# Minibinder replacements against a Mucilaginibacter Rieske domain-containing protein

Target, a Rieske domain-containing protein from Mucilaginibacter: MIASAGVAIGSLASCSTLPVYQTAISNQTVTVPASLFEKSNLQIIQPKNLYYNIALKKENDGSYTALLLRCTHADNQLITTGNGYKCTLHGSAFNQEGQVTIGPAEKPLHKYPTEINNGQIIIHLS

Starting design, a 76-residue minibinder: NAALIFLIRLKRFRKLVLFQIKILKYLKKKGFSRKYIIYKVHKYKKILKKIIEQNPEPPFFQLFRFFQKNVNLILQ

Backbone model:
């Protein structure tokens, strides 16, 4: 996929779509610069060798919460709703902490440990 | 030769992804039930994941994500 080199999708209206931060996975971790949170407390991370995105949220105490955006009922990529996450297949919904608010999902979203080191946020995928 | 084989496999995978998306859009346009479309989505995802298991490189994952984005747009 050479065309994935950042060529615009071909529409000025596409600049209103939700951007994601693409990054490589190294040693089963994902590293994200803390500077991404200067204007927003939520970033959608797209690891290059993973099927699903990760929601990375900056908490009020300065810690970070990383949630796997995979519906726990269906094998589906969740989308953001402003107050949480939603699965389009069967309508499951999850709050900002990854807890189920609307079924048929029954389990919370998978949460990854995080740490902060030298201006970088490290998400441990294992 | 190995780089050429990779590019051929990637091109075929892209065509498959686009074809599956085209079918899903057609099913929605023609008024097929949401349940039937979701059934097709699950079958298509299984096929795509099996191919990615044999070619676990970033461009294949990117195409899978492109498929998921289109599914969400179709069913949103």
């Amino acid at each position: 996929m050479i065309a994935s080199a950042g060529v615009a999708i071909g529409s000025l209206a596409s600049c209103s779509t939700l951007p994601v931060y693409q990054t490589a996975i190294s040693n089963q971790t994902v590293t994200v610069p803390a500077s991404l949170f200067e204007k927003s407390n939520l970033q959608i991370i797209q690891p290059k060798n993973l099927y699903y995105n990760i929601a990375l949220k900056k908490e009020n105490d300065g810690s970070y919460t990383a949630l796997l955006l995979r519906c726990t009922h269906a094998d589906n990529q969740l989308i953001t709703t402003g107050n949480g996450y939603k699965c389009t297949l069967h309508g499951s919904a999850f709050n900002q902490e990854g807890q189920v608010t609307i079924g048929p999902a029954e389990k919370p979203l998978h949460k990854y440990p995080t740490e902060i080191n030298n201006g970088q946020i490290i998400i441990h995928l294992s | 030769n190995a780089a050429l084989i990779f590019l051929i496999r990637l091109k075929r995978f892209r065509k498959l992804v686009l074809f599956q998306i085209k079918i899903l859009k057609y099913l929605k346009k023609k008024g097929f039930s949401r349940k039937y479309i979701i059934y097709k989505v699950h079958k298509y995802k299984k096929i795509l994941k099996k191919i990615i298991e044999q070619n676990p490189e970033p461009p294949f994952f990117q195409l899978f994500r492109f498929f998921q984005k289109n599914v969400n747009l179709i069913l949103q």

The site consists mostly of target loops, including K48 to N53, A74 to Q77 and T88 to H90, with strand residues Q46 and P47 alongside. The binder meets it with helices 2 and 3 and the loop between them. All structures and binding effects here are computed, and none has been measured. Each step makes one replacement in the working design, meaning the best binder so far.

## Step 1: F64L

Binder F64, on helix 3, packs against target Y51. The F64L mutant is predicted to bind much less avidly than the working design and is dropped.

No reliable pose emerges for the complex. Leucine is still hydrophobic, but it is smaller and lacks the flat ring that probably suits a tyrosine neighbor.

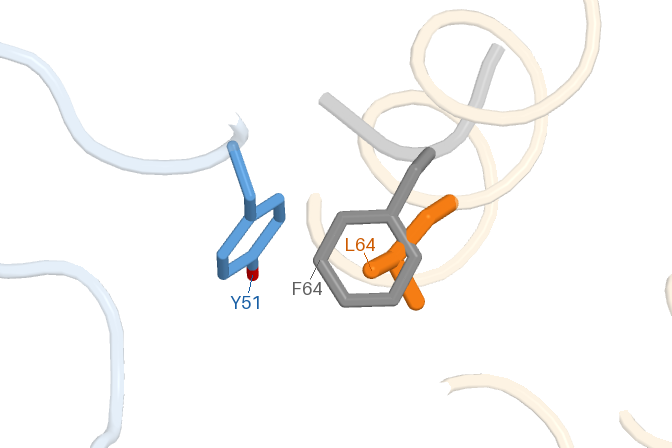
F64L beside target Y51, with the old side chain in gray, the new one in orange and target residues in blue. Here and below, any dashes link polar atoms that lie close in one sampled model; the discussion ignores those that don't recur across predictions.

## Step 2: F64M

The same phenylalanine on target Y51 becomes methionine. This variant is expected to bind far less tightly than the working design, so F64 stays.

Again the binder cannot be placed with confidence. Neither a branched nor a flexible hydrophobic side chain substitutes here, which suggests that the ring's shape and bulk matter.

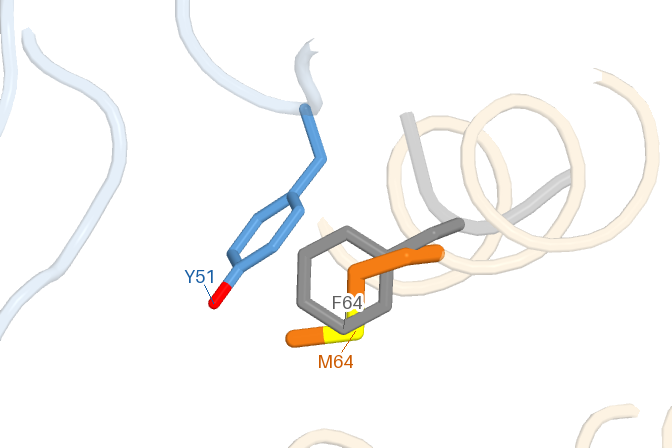
F64M beside target Y51.

## Step 3: R34F

Binder R34, on helix 2, hydrogen bonds to the backbone of target T88. For predicted binding, R34F is very harmful, and it is discarded.

The variant has no dependable pose. Phenylalanine cannot donate a side-chain hydrogen bond, so this end of the interface may lose an anchor.

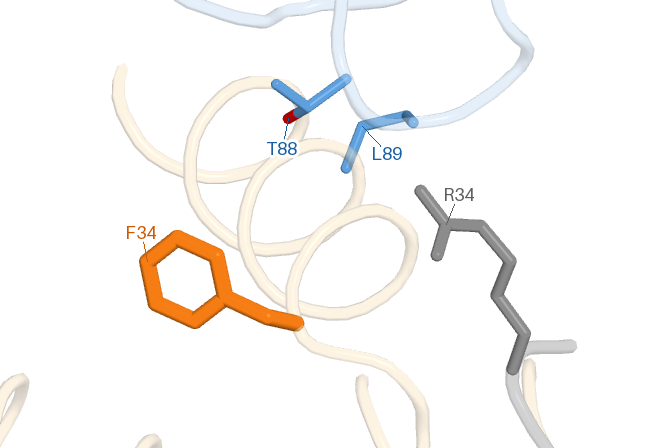
R34F overlaid on the earlier pose, with target T88 and L89.

## Step 4: R34Y

Tyrosine now replaces the arginine that bonds to the target's T88 backbone. In the model, the R34Y mutant binds much less avidly than the working design, which keeps R34.

Its placement is also uncertain. Tyrosine has a donor, but a hydroxyl on a rigid ring probably cannot reproduce the reach, geometry or charge of arginine.

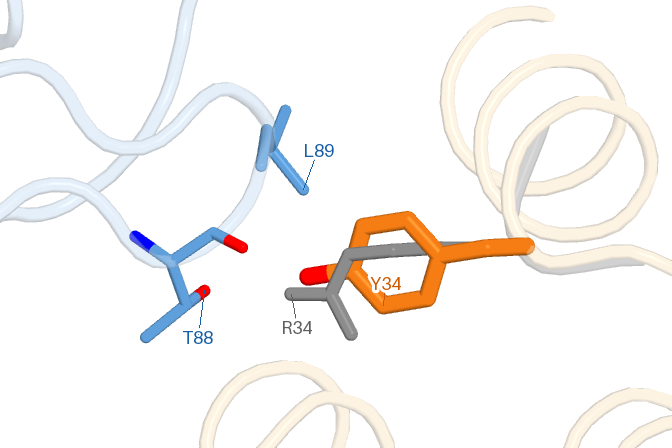
R34Y overlaid on the earlier pose, with target T88 and L89.

## Step 5: K69R

Binder K69, on helix 3, has no steady contact with the target. The K69R variant is predicted to bind more tightly than the working design and takes its place.

R69 keeps the positive charge and likewise finds no lasting partner on the target. The contacts do not explain the gain.

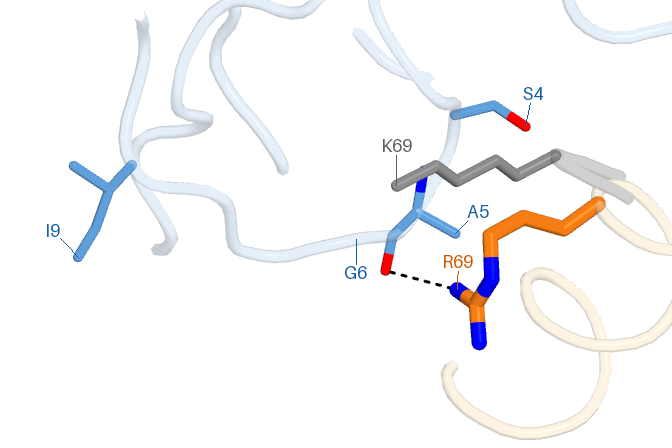
K69R with target S4, A5, G6 and I9.

## Step 6: F66L

Binder F66, also on helix 3, makes no consistent target contact. For computed binding, F66L is beneficial, and it is carried forward with K69R.

L66 does not engage the target either, but binder N72 gains a hydrogen bond to the backbone of target Q77. The smaller side chain may let helix 3 settle a little differently, an indirect effect.

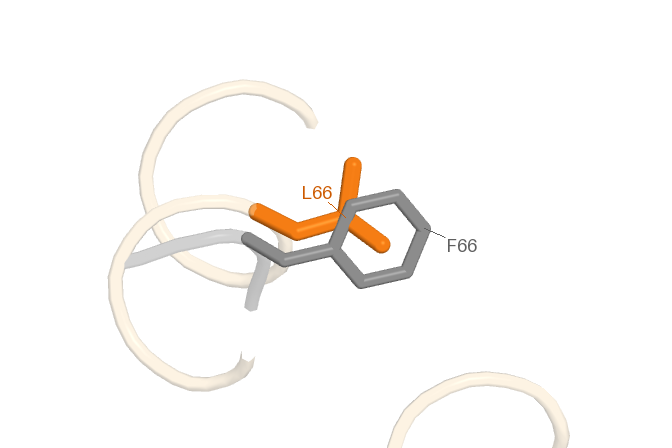
F66L, with no target residue near enough to draw.

## Step 7: F61S

Binder F61, early in helix 3, packs against target N49, L50 and Y51. The F61S mutant is expected to bind far less avidly than the working design and is dropped.

The model finds no convincing pose. Small, polar serine offers little of the surface that the ring spreads across this loop, which is the likely cause.

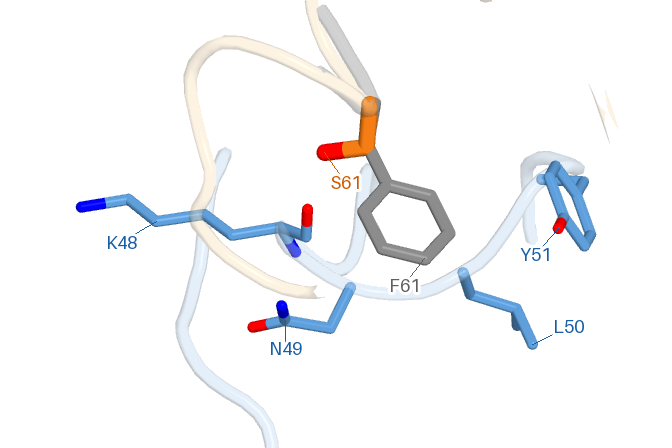
F61S overlaid on the earlier pose, with target K48, N49, L50 and Y51.

## Step 8: R65Q

Binder R65, on helix 3, rests against target Q46 and hydrogen bonds to the backbone of target P47 and L50. The R65Q variant is predicted to bind much less tightly than the working design, so R65 stays.

No trustworthy pose results. Glutamine can donate hydrogen bonds, but it is shorter and uncharged, and probably cannot bridge the backbone carbonyls as arginine's guanidinium group does.

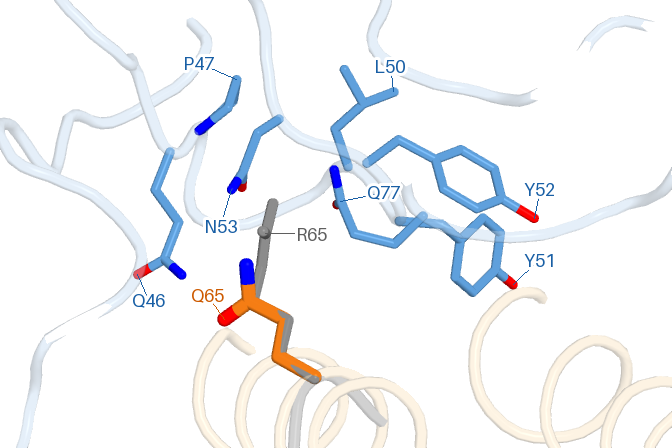
R65Q overlaid on the earlier pose, with target residues including Q46, P47 and L50.

## Step 9: V71T

Binder V71, on helix 3, only grazes target N76 and L89. For modelled binding, V71T is strongly harmful, and it is set aside.

T71 holds no steady target contact, and binder N72 loses its bond to the target's Q77 backbone. Threonine is about the size of valine but swaps a methyl for a hydroxyl. That polarity may disturb local packing and shift the neighboring asparagine, though so small a change in contacts only partly explains the loss.

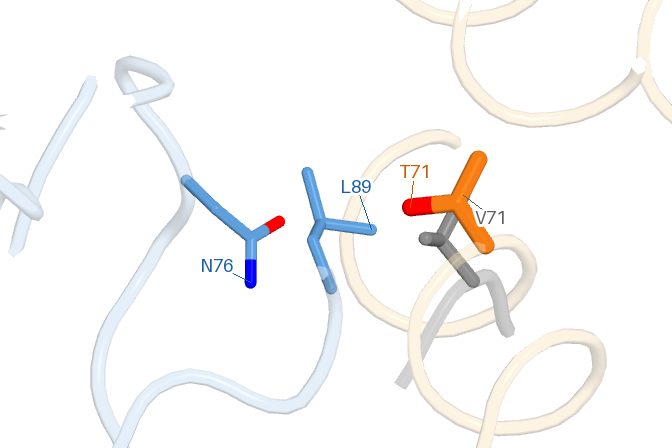
V71T beside target N76 and L89.

## Step 10: L75Y

Binder L75, at the end of helix 3, lightly brushes target T88 and L89. The L75Y mutant is predicted to bind more avidly than the working design and is adopted, joining K69R and F66L.

Y75 packs against target T88, and binder Q76 now packs against target I79. The longer aromatic side chain appears to close a gap that leucine leaves, helping to seat the binder's C-terminus.

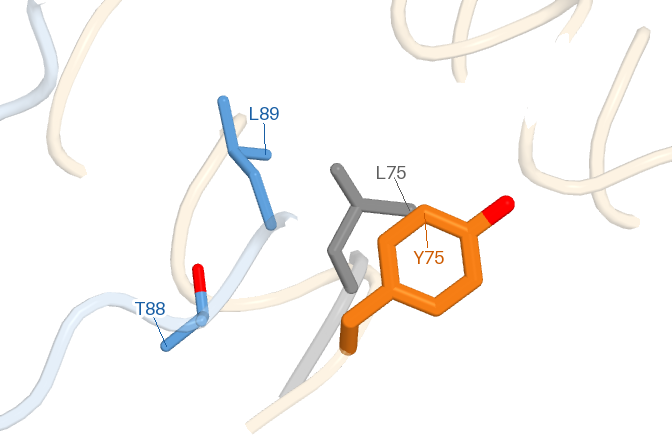
L75Y beside target T88 and L89.

## Step 11: R65I

In the working design, binder R65 now hydrogen bonds to target N53, in addition to its contacts with target Q46, P47 and L50. The R65I variant is expected to bind far less tightly and is discarded.

The complex has no reliable pose. Isoleucine's side chain can make none of those hydrogen bonds. As with glutamine, the likely problem is the absence of a long side chain carrying several donors.

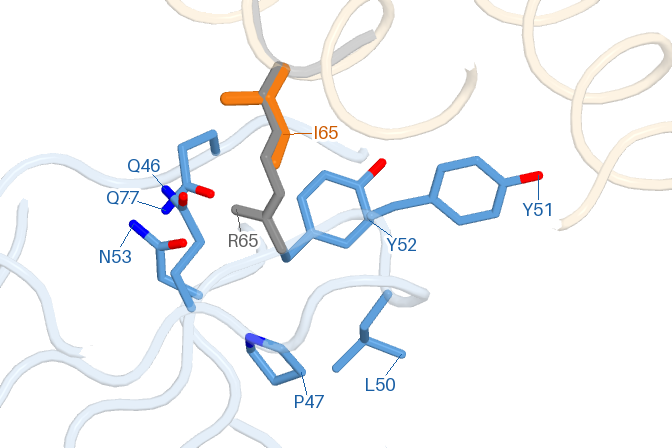
R65I overlaid on the earlier pose, with target residues including Q46, P47, L50 and N53.

## Step 12: K49M

Binder K49, on helix 2, packs against target Y51, hydrogen bonds to target Y52 and forms a salt bridge with target D75. It also lies near the positive charge of target R70. For predicted binding, K49M is harmful, so the lysine stays.

M49 keeps the Y51 packing but loses the polar interactions. Binder K45 also loses its bond to target N76, and binder Y75 leaves target T88, although binder V71 gains packing on target L89. The lysine's amino group seems worth more than any relief from repulsion by R70.

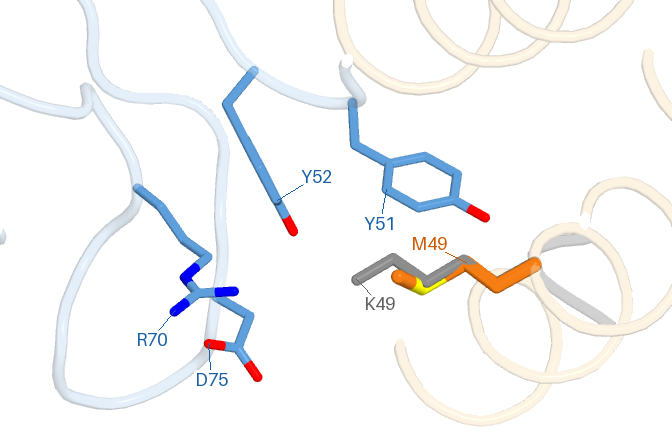
K49M among target Y51, Y52, R70 and D75.

## Step 13: I38S

Binder I38, on helix 2, packs against target L89 and H90. The I38S mutant is computed to bind less avidly than the working design and is dropped.

S38 still touches target L89 and forms a hydrogen bond to target H90, while binder Y75 picks up L89 packing. However, binder H42 loses its packing on target A74, and binder K49 loses the salt bridge to target D75 as it leaves target R70. Isoleucine's bulk probably helps position helix 2, and the new bond does not make up for it.

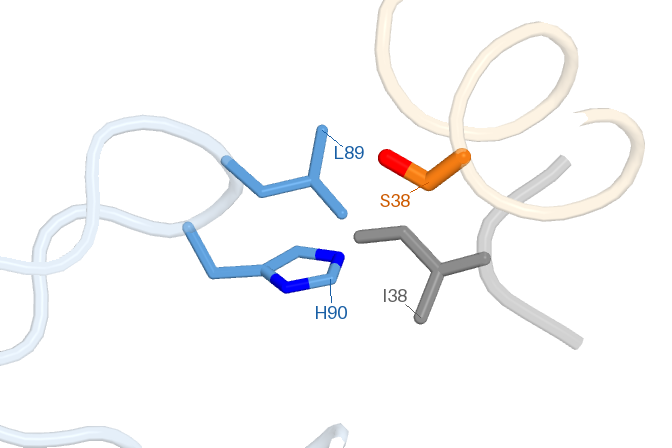
I38S beside target L89 and H90.

## Step 14: R12K

Binder R12, on helix 1, has no persistent contact with the target. The R12K variant is predicted to bind about as tightly as the working design, which remains unchanged.

K12 makes no steady contact either. Exchanging one positive side chain for another away from the interface plausibly changes little.

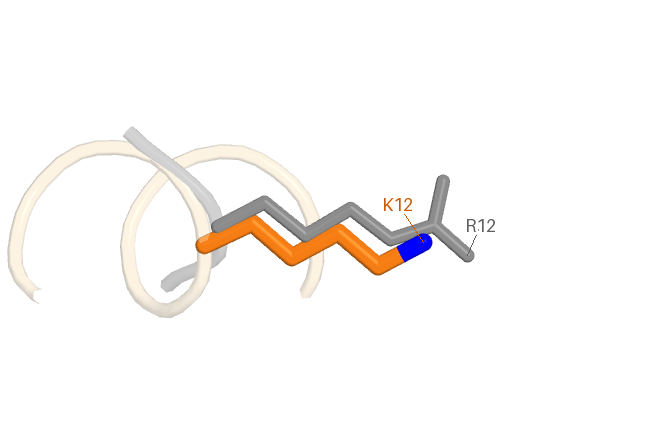
R12K, with no target residue near enough to draw.

## Step 15: F61M

Methionine replaces binder F61, the ring lying across target N49, L50 and Y51. For computed binding, F61M is very harmful, and F61 is retained.

M61 reaches target N49 and Y51 but misses L50. Binder P56 loses its backbone hydrogen bond to target N49, binder K45 loses its bond to target N76, and binder K49 is no longer close to target R70. Together with the serine result, this suggests that the loop needs a broad ring to hold the surrounding contacts in register.

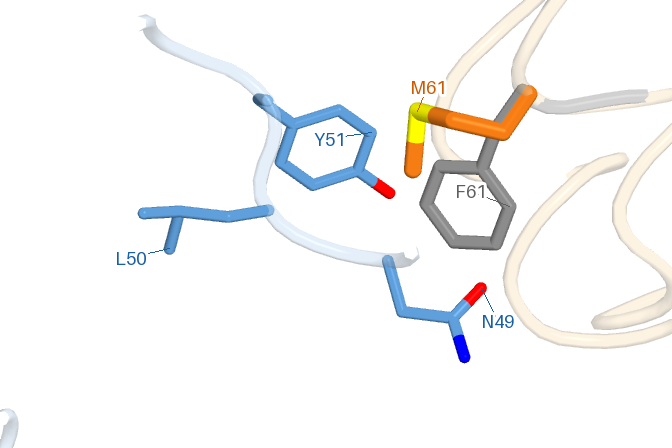
F61M with target N49, L50 and Y51, the earlier binder overlaid on the new pose.

## Step 16: R65A

Alanine replaces binder R65, which packs on target Q46 and bonds to target P47, L50 and N53. The R65A mutant is predicted to bind much less avidly than the working design and is not kept.

A65 only just reaches Q46 and makes none of the hydrogen bonds. Binder K49 also loses its links to target Y52 and D75 and its proximity to target R70, while binder Y75 gains packing on target L89. All three replacements at position 65 point to the guanidinium group as an anchor, and this one suggests that it also steadies contacts on helix 2.

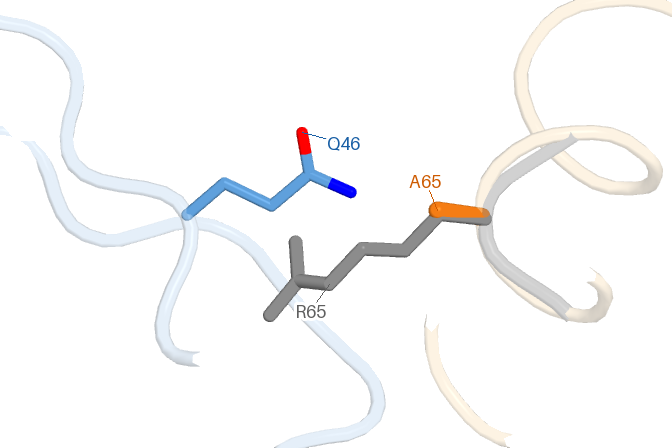
R65A with target Q46, the earlier binder overlaid on the new pose.

## The best design

The best design overall carries F66L, K69R and L75Y: NAALIFLIRLKRFRKLVLFQIKILKYLKKKGFSRKYIIYKVHKYKKILKKIIEQNPEPPFFQLFRLFQRNVNLIYQ

Its interface is modelled with confidence, and it is predicted to bind far better than the starting design.

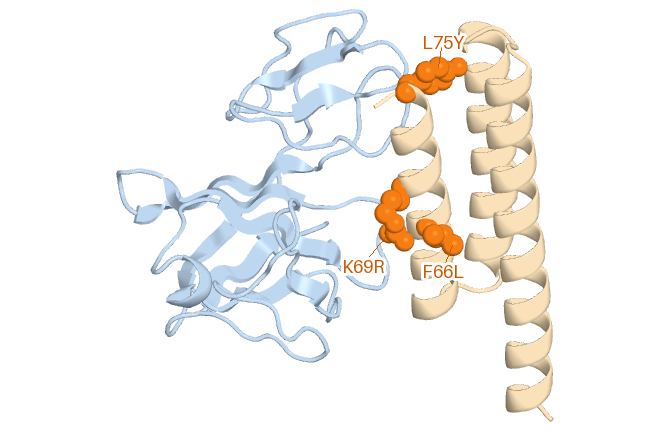
The final complex, with the target in pale blue, the binder in pale orange and the side chains that differ from the start as orange spheres.

## What this target wants from a binder

The predictions favor aromatic rings at binder positions 61 and 64, against the target's N49 to Y51 loop. They favor arginine at binder position 65, bonding to target N53 and the backbone of P47 and L50, and at 34, bonding to the backbone of target T88 and L89. Binder position 49 does better with lysine, which reaches target Y52 and D75, and position 38 with a bulky hydrophobic side chain on target L89 and H90.

On the binder's helix 3, the predictions prefer valine at 71 and tyrosine at 75, the latter against target T88. Between them, binder N72 bonds to target N76, Q77 and T88, though it is never itself replaced. Leucine at binder position 66 and arginine at 69 are favored despite having no steady target contact.

The predictions argue against non-aromatic substitutes for the two interface phenylalanines, aromatic rings at position 34, shorter or uncharged side chains at 65, removing the charge at 49, and small polar residues at 38 or 71.